Scientist: The target is a head decoration protein: MIVKEQTHAGEFMVSEANGSRSREQITIAYSKDLPPGTVLGKVNETGKYRQLDPAATDGSETPGGVLYDWSDASAGDRKAVAIVRDAEVVRASLAFADGMSQDDKNAALDALAERGVVSR

The starting antibody Fv is: VH: QVQLVQSGAEVKKPGSSVKVSCKASGGSINFPYISWVRQAPGQGLEYLGYILVANGLARYNQKFKGRVTITADKSTSTAYMELSSLRSEDTAVYYCARILAGAGVKEDKSYWGQGTMVTVSS VL: DVVMTQSPLSLPVTLGQPASISCRSSQSLLDDGGYTWLYWFQQRPGQSPRRLIYKVSNRDSGVPDRFSGSGSGTDFTLKISRVEAEDVGVYYCMQDLKHPYTFGQGTKLEIK

Folding the sequences together gives this model.
Amino acid sequence: MIVKEQTHAGEFMVSEANGSRSREQITIAYSKDLPPGTVLGKVNETGKYRQLDPAATDGSETPGGVLYDWSDASAGDRKAVAIVRDAEVVRASLAFADGMSQDDKNAALDALAERGVVSR
Amino acid sequence: QVQLVQSGAEVKKPGSSVKVSCKASGGSINFPYISWVRQAPGQGLEYLGYILVANGLARYNQKFKGRVTITADKSTSTAYMELSSLRSEDTAVYYCARILAGAGVKEDKSYWGQGTMVTVSS
Amino acid sequence: DVVMTQSPLSLPVTLGQPASISCRSSQSLLDDGGYTWLYWFQQRPGQSPRRLIYKVSNRDSGVPDRFSGSGSGTDFTLKISRVEAEDVGVYYCMQDLKHPYTFGQGTKLEIK
Repeated sequence: MIVKEQTHAGEFMVSEANGSRSREQITIAYSKDLPPGTVLGKVNETGKYRQLDPAATDGSETPGGVLYDWSDASAGDRKAVAIVRDAEVVRASLAFADGMSQDDKNAALDALAERGVVSR
Repeated sequence: QVQLVQSGAEVKKPGSSVKVSCKASGGSINFPYISWVRQAPGQGLEYLGYILVANGLARYNQKFKGRVTITADKSTSTAYMELSSLRSEDTAVYYCARILAGAGVKEDKSYWGQGTMVTVSS
Repeated sequence: DVVMTQSPLSLPVTLGQPASISCRSSQSLLDDGGYTWLYWFQQRPGQSPRRLIYKVSNRDSGVPDRFSGSGSGTDFTLKISRVEAEDVGVYYCMQDLKHPYTFGQGTKLEIK
């Protein structure tokens, strides 16, 4: 028997307020495809989202939400759903940029908590 | 010091499966992504897929969809790649690797396993 | 899939002379965040590959500064300013913007 381990939409969620309150439709900027649970930052000038980029200075260095479902923006910008407030998530299921330090991950978790997206 | 140590060579018949292990030594398997790459004799490199260790998400090259399964076991610091329905064309050295670099991250160290030769012959 | 095309495929070089390897992608590797998703790897005879360069021009720790990467969009170059005997091997470019990630065909560098 072959067992496949895959992340499904919403698998990172523990609890949330009403989905319409905790979720928003967003635009993912042209970038690599992103799995559910990706921690996102918002670009201030355009309002588009990308994977949290700790080296950025355009706003995307600060967490703005968590991606709800798969998004493949590798051929252009893509509409997606993000958890942006009033939710509890499984910390171990969140996805960060490859090579991101634990200190940077911890800071991102604290920032998410300030927005009402708490991890456990 | 971190190393990726792979399981030994395998000789397989067509139609069977192989499961290659990749153990991180000198620490736990807490790399963000573990990649799997293969190289047929005398040929170039071919990307099979990766696993995001934090949540167990794997992404596969569609060329191999349905035949490749990539998993990880954090408790043993080991990643696995299983290839099923083997064909002679699958004869190759299989590597695990930590070779991807995130957007705003300065990750100037990379790691490759020593490779695992898988020979498929009738 | 993004096709990565290297040239030349075979590169004989005199010791101490410069070498240059070209890699061209079938689509731009520049994303909206300003990052370009291009890597260079070296594989010496009988060894596992090793990463030389990530994101176009950043050298890995321990890679000699005679190796440099440049380029933008779809056109990229790996340069070795003065080839040494230890540089013999096959060089691959790779992209990781669009899954599946893809490698170039490889460039075999030999001392003539």

Colleague: All the structures and binding effects here are predictions, not measurements, and may be mistaken.

Scientist: Numbering sequentially along each chain, what comes of heavy-chain asparagine 55 to isoleucine, with light-chain leucine 30 to valine and tyrosine 101 to glutamate?

Colleague: That is far inferior by the score, so the start remains the parent sequence. Heavy-chain Asn55 hydrogen-bonds to the backbone of target Ser93, which an isoleucine side chain cannot do. The light-chain residues only graze target Tyr30 and Lys32. The variant has no reliable placement, and no single mutation can be blamed.

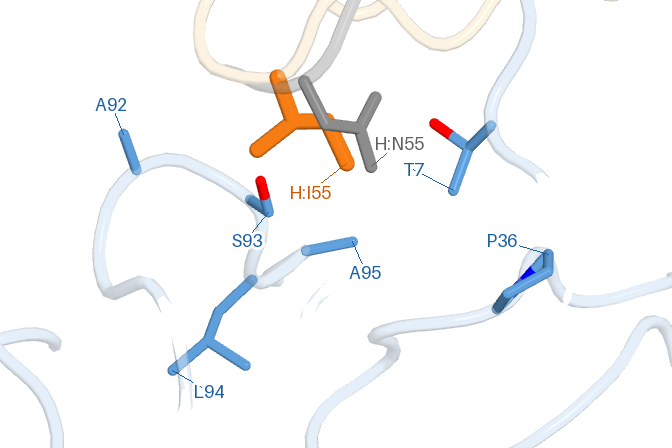
Heavy-chain asparagine 55 to isoleucine, overlaid on the parent pose, with the old side chain gray, the new orange, and target residues including Thr7 and Ser93 blue. Here and below, any dashes link polar atoms that lie close in one sampled model; some don't hold up in repeat predictions, and the text doesn't count them.

Scientist: And heavy-chain proline 32 to tryptophan, in CDR-H1?

Colleague: Superior by the score, and it is kept. Proline rests against target Asp98, while tryptophan hardly reaches it, but neighboring heavy-chain Tyr33 gains a hydrogen bond to the target's Phe96 backbone, so the benefit may be indirect. Meanwhile, light-chain Asp32 loses its bonds to target Arg50 and sits near target Asp77.

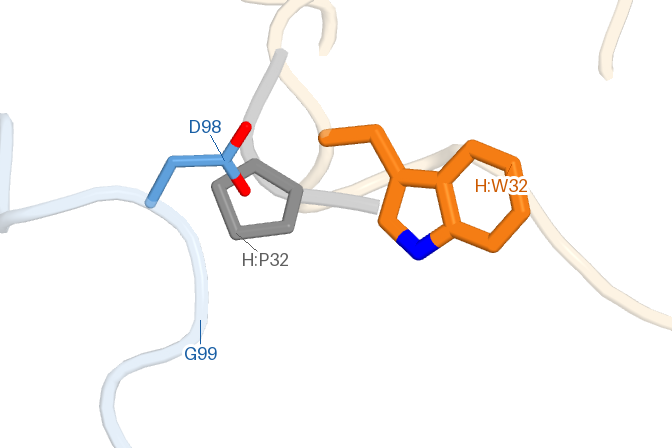
Heavy-chain proline 32 to tryptophan, beside target Asp98 and Gly99.

Scientist: What about heavy-chain valine 105 to alanine, with light-chain aspartate 31 to tyrosine and aspartate 96 to asparagine?

Colleague: By the score this is much inferior, with no dependable pose. In the parent sequence, heavy-chain Val105 lies against target Gly99 and Met100, light-chain Asp31 meets target Ser31, and light-chain Asp96 forms a salt bridge with target Lys32. Lost packing, added bulk or lost charge could each contribute.

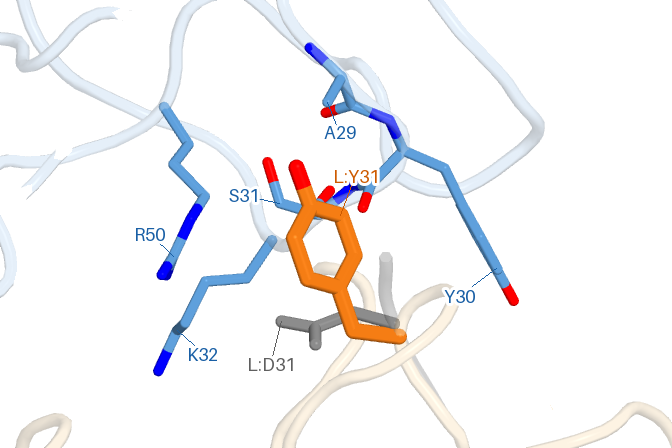
Light-chain aspartate 31 to tyrosine, overlaid on the parent pose near target Ser31 and Lys32.

Scientist: How does heavy-chain glycine 102 to glutamate fare?

Colleague: It is far inferior by the score. This CDR-H3 glycine bonds backbone to backbone with target Asp98. The variant cannot be placed confidently, but glutamate plausibly crowds that close approach and brings like charges together.

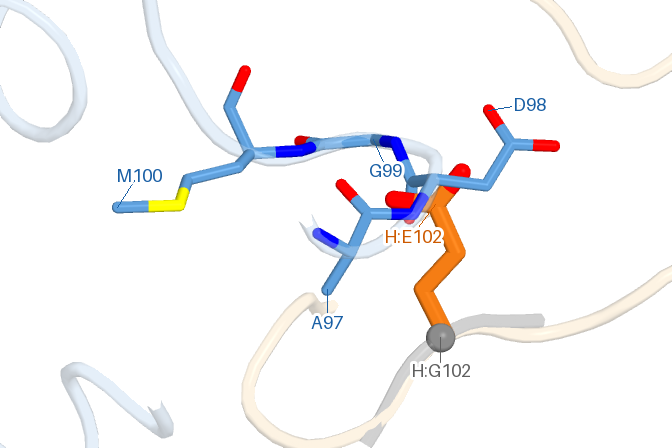
Heavy-chain glycine 102 to glutamate, overlaid on the parent pose near target Asp98.

Scientist: And heavy-chain valine 105 to tryptophan, with light-chain serine 28 to isoleucine and aspartate 32 to methionine?

Colleague: The score rates it greatly inferior, and its placement is uncertain. Tryptophan may be too large for valine's spot against target Gly99 and Met100. However, both original light-chain residues hydrogen-bond with target Tyr30, so disturbing CDR-L1 could also explain it.

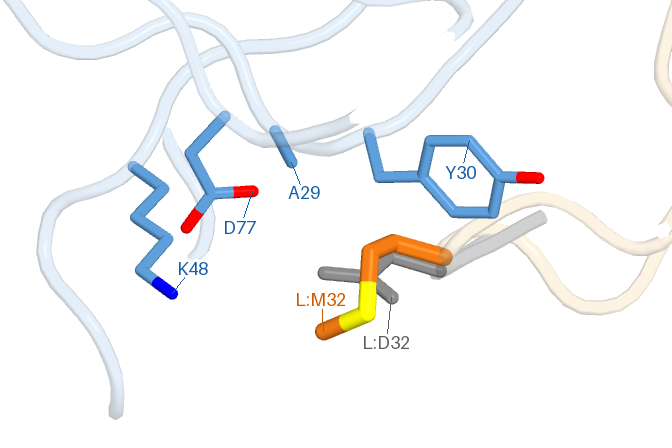
Light-chain aspartate 32 to methionine, with target Tyr30, Lys48 and Asp77.

Scientist: What of heavy-chain tryptophan 32 to histidine, plus light-chain leucine 30 to isoleucine?

Colleague: About level by the score, so the parent sequence stays. Histidine adds packing and a hydrogen bond with target Asp98, while isoleucine, like leucine, only brushes target Tyr30. Hydrogen bonds from heavy-chain Tyr33 to target Phe96 and light-chain Ser28 to target Tyr30 disappear, perhaps cancelling the gain.

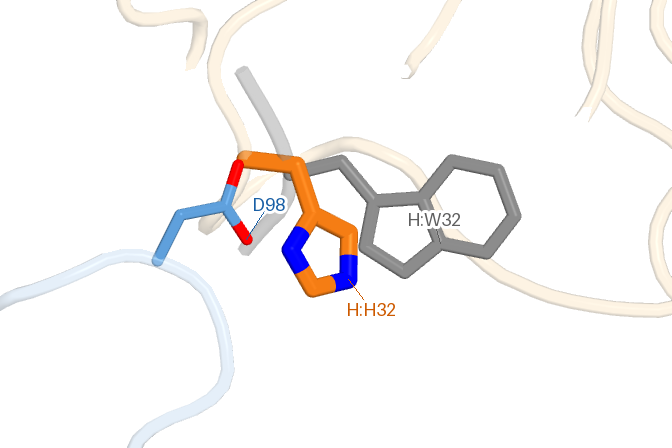
Heavy-chain tryptophan 32 to histidine, beside target Asp98.

Scientist: And light-chain aspartate 32 to serine, alone?

Colleague: That is superior by the score and becomes the parent sequence. Serine retains the backbone pairing with target Tyr30 and adds a hydroxyl bond to that backbone. Aspartate's salt bridge with target Lys48 goes, but so does its likely repulsion from target Asp77, which may explain the gain.

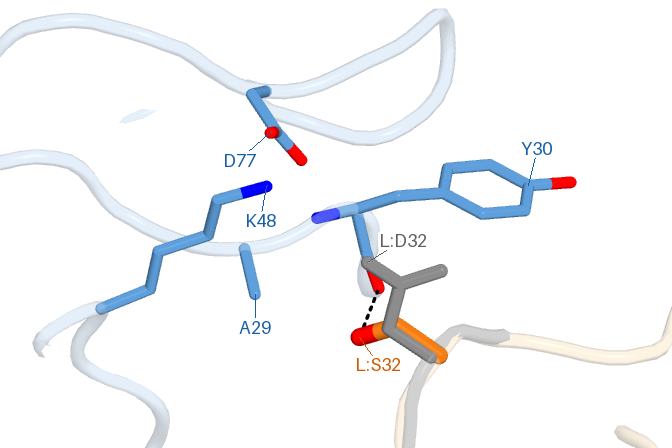
Light-chain aspartate 32 to serine, with target Tyr30, Lys48 and Asp77.

Scientist: What does heavy-chain glycine 104 to phenylalanine do?

Colleague: It leaves the design far inferior by the score, without a trustworthy pose. Glycine lightly touches the target loop at Asp53, Pro54 and Ala55, where there may be no room for a ring.

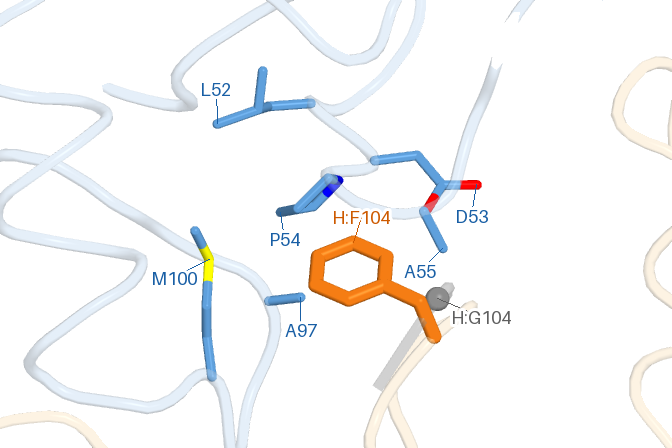
Heavy-chain glycine 104 to phenylalanine, with target Asp53, Pro54 and Ala55.

Scientist: And heavy-chain glycine 104 to glutamine?

Colleague: Also far inferior by the score, and not reliably placed. Since a flexible polar side chain fares poorly too, the position probably needs glycine's small size or the backbone angles it allows.

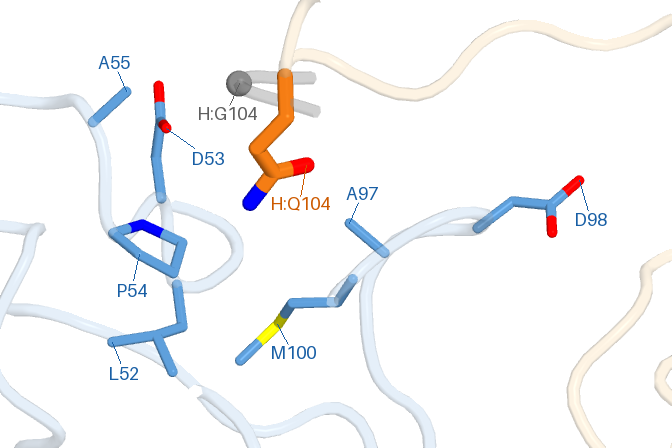
Heavy-chain glycine 104 to glutamine, with target Asp53, Pro54 and Asp98.

Scientist: How about heavy-chain alanine 103 to proline and glutamate 107 to asparagine?

Colleague: This round is superior by the score, and both carry forward. Alanine only skims target Arg50, Asp53 and Ala97, whereas proline settles against Gln51. Glutamate grazes target Gly99, whereas asparagine hydrogen-bonds to the Asp98 backbone. A stiffer loop or less negative charge could help, but the effects aren't separated.

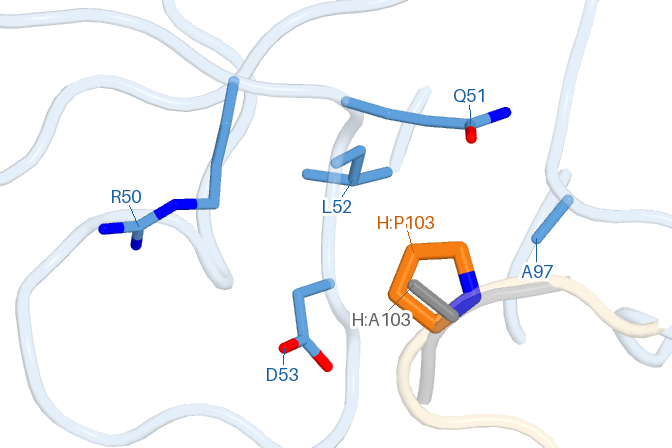
Heavy-chain alanine 103 to proline, with target Arg50, Gln51 and Asp53.

Scientist: Then heavy-chain tyrosine 50 to histidine, alanine 54 to serine and arginine 98 to tyrosine?

Colleague: Greatly inferior by the score, with the complex left uncertain. In the parent sequence, heavy-chain Tyr50 hydrogen-bonds to target Asp33, heavy-chain Ala54 sits lightly by target Ser93, and heavy-chain Arg98 forms a salt bridge with target Asp98. Losing that charge pair is a plausible cause, though it isn't tested alone.

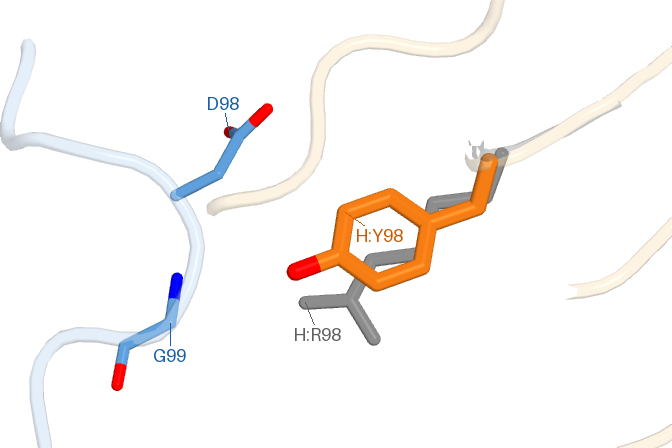
Heavy-chain arginine 98 to tyrosine, with target Asp98 and Gly99.

Scientist: What about heavy-chain phenylalanine 31 to asparagine, leucine 52 to isoleucine and leucine 57 to alanine?

Colleague: By the score the set is superior, and all are kept. In CDR-H2, position 52 shifts its packing from target Ala95 to Pro35, and position 57 from target Pro36 to Pro35 and Trp70. Position 31 stays peripheral. Heavy-chain Tyr33 regains its bond to target Phe96, while heavy-chain Asn55 and Asn107 lose theirs to target Pro36 and Asp98. A closer fit against the nonpolar rings may contribute.

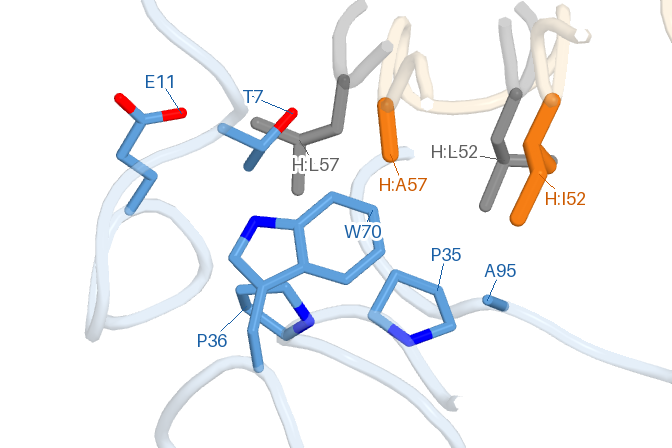
Heavy-chain leucine 57 to alanine and leucine 52 to isoleucine, with target Pro35, Pro36 and Trp70.

Scientist: And the reversal, light-chain serine 32 to aspartate?

Colleague: Essentially tied by the score, so serine stays. Aspartate keeps the backbone pairing with target Tyr30 and trades the hydroxyl bond for a salt bridge with target Arg50. This time it avoids target Asp77, suggesting that serine's earlier advantage depends on the surroundings.

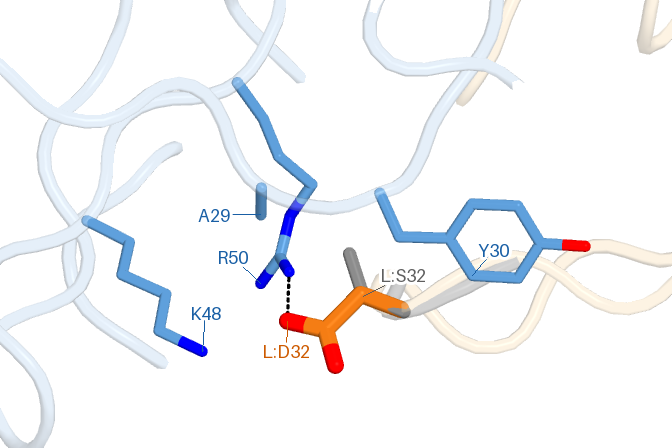
Light-chain serine 32 to aspartate, with target Tyr30 and Arg50.

Scientist: What happens with heavy-chain arginine 59 to asparagine?

Colleague: The score hardly moves, and arginine is retained. Salt bridges with target Asp33 and Asp72 go, but asparagine hydrogen-bonds to Asp33 and still leans on target Trp70. Heavy-chain Tyr50 also gains a bond to target Asp33, which may compensate.

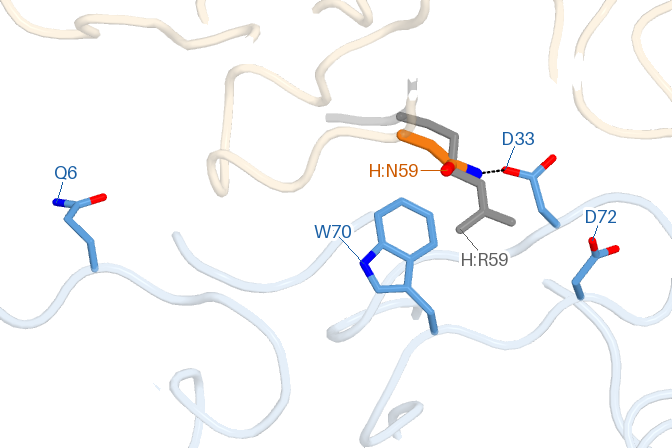
Heavy-chain arginine 59 to asparagine, with target Asp33, Trp70 and Asp72.

Scientist: And heavy-chain leucine 100 to asparagine?

Colleague: Comparable by the score, and not adopted. Either residue makes only glancing contact with target Asp98, so this side chain probably contributes little.

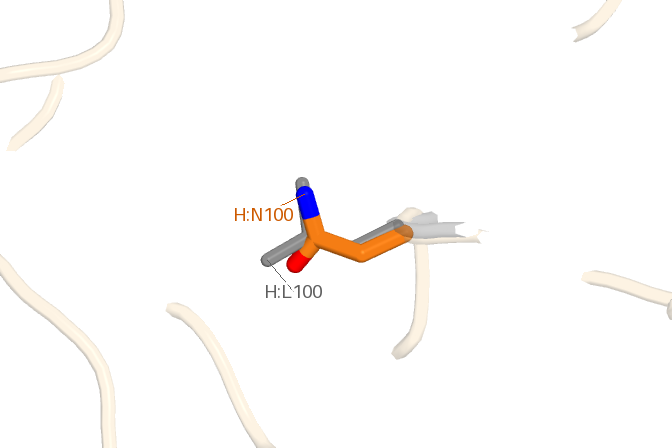
Heavy-chain leucine 100 to asparagine, with no target residue near enough to draw.

Scientist: How does light-chain histidine 99 to lysine do?

Colleague: It proves superior by the score and joins the parent sequence. Histidine scarcely reaches target Asp33, while lysine lies against it and forms salt bridges with it and target Asp72. A longer, positively charged side chain seems to suit this acidic patch, even though heavy-chain Arg59 gives up its own bridge to target Asp72.

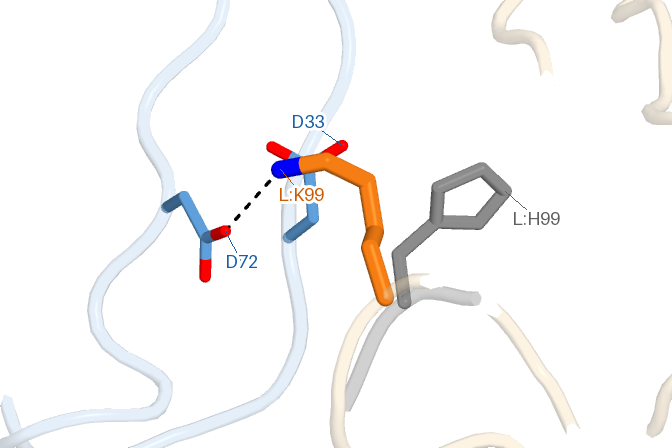
Light-chain histidine 99 to lysine, with target Asp33 and Asp72.

Scientist: And light-chain aspartate 31 to methionine with tyrosine 35 to histidine?

Colleague: That pair is far inferior by the score and is dropped. Light-chain Tyr35 lies against target Asp53 and hydrogen-bonds to it, while light-chain Asp31 now only brushes target Tyr30 and Ser31. Histidine may be too short to replace tyrosine, but the pose is unreliable and methionine could matter too.

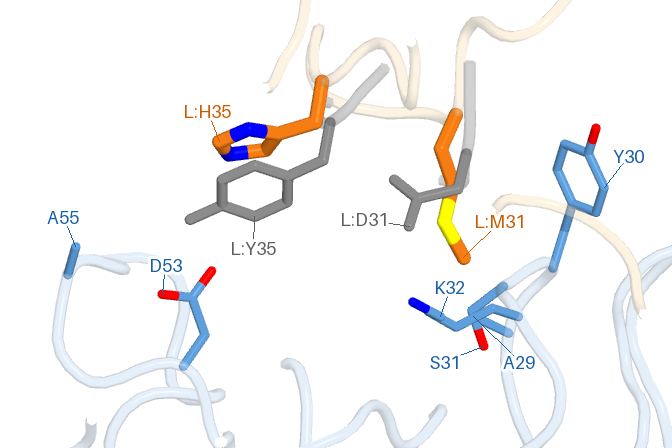
Light-chain tyrosine 35 to histidine and aspartate 31 to methionine, overlaid on the parent pose near target Tyr30, Ser31 and Asp53.

Scientist: Which design is best overall?

Colleague: The one from the lysine round: VH: QVQLVQSGAEVKKPGSSVKVSCKASGGSINNWYISWVRQAPGQGLEYLGYIIVANGAARYNQKFKGRVTITADKSTSTAYMELSSLRSEDTAVYYCARILAGPGVKNDKSYWGQGTMVTVSS VL: DVVMTQSPLSLPVTLGQPASISCRSSQSLLDSGGYTWLYWFQQRPGQSPRRLIYKVSNRDSGVPDRFSGSGSGTDFTLKISRVEAEDVGVYYCMQDLKKPYTFGQGTKLEIK

It is far superior to the start by the score, with a confidently predicted interface. It carries heavy-chain Asn31, Trp32, Ile52, Ala57, Pro103 and Asn107, and light-chain Ser32 and Lys99.

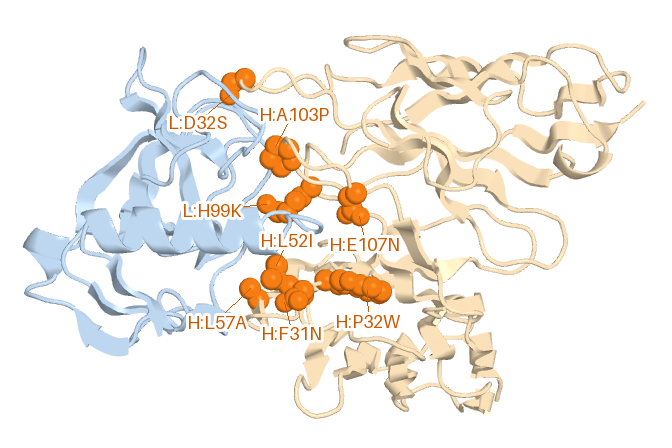
The final complex, with the target pale blue, the binder pale orange and side chains that differ from the start as orange spheres.

Scientist: So what does this target want from a binder?

Colleague: The predictions favor complementary charges on its loops: heavy-chain Arg98 at target Asp98, light-chain Asp96 at target Lys32, and light-chain Lys99 at target Asp33 and Asp72. Only the lysine is tested alone.

They also favor hydrogen-bonding side chains, with heavy-chain Tyr33, Asn55 and Asn107 reaching the target backbone at Phe96, Ser93 and Asp98, and light-chain Ser32 and Tyr35 meeting target Tyr30 and Asp53. Compact nonpolar residues supply packing: heavy-chain Ile52 and Ala57 around target Pro35, Pro36 and Trp70, and heavy-chain Pro103 and Val105 by target Gln51 and Met100.

Heavy-chain positions 59 and 100 tolerate asparagine. The predictions argue against stripping several polar contacts at once, possibly against an acidic side chain near target Asp77, and most clearly against larger residues in place of heavy-chain Gly102 and Gly104.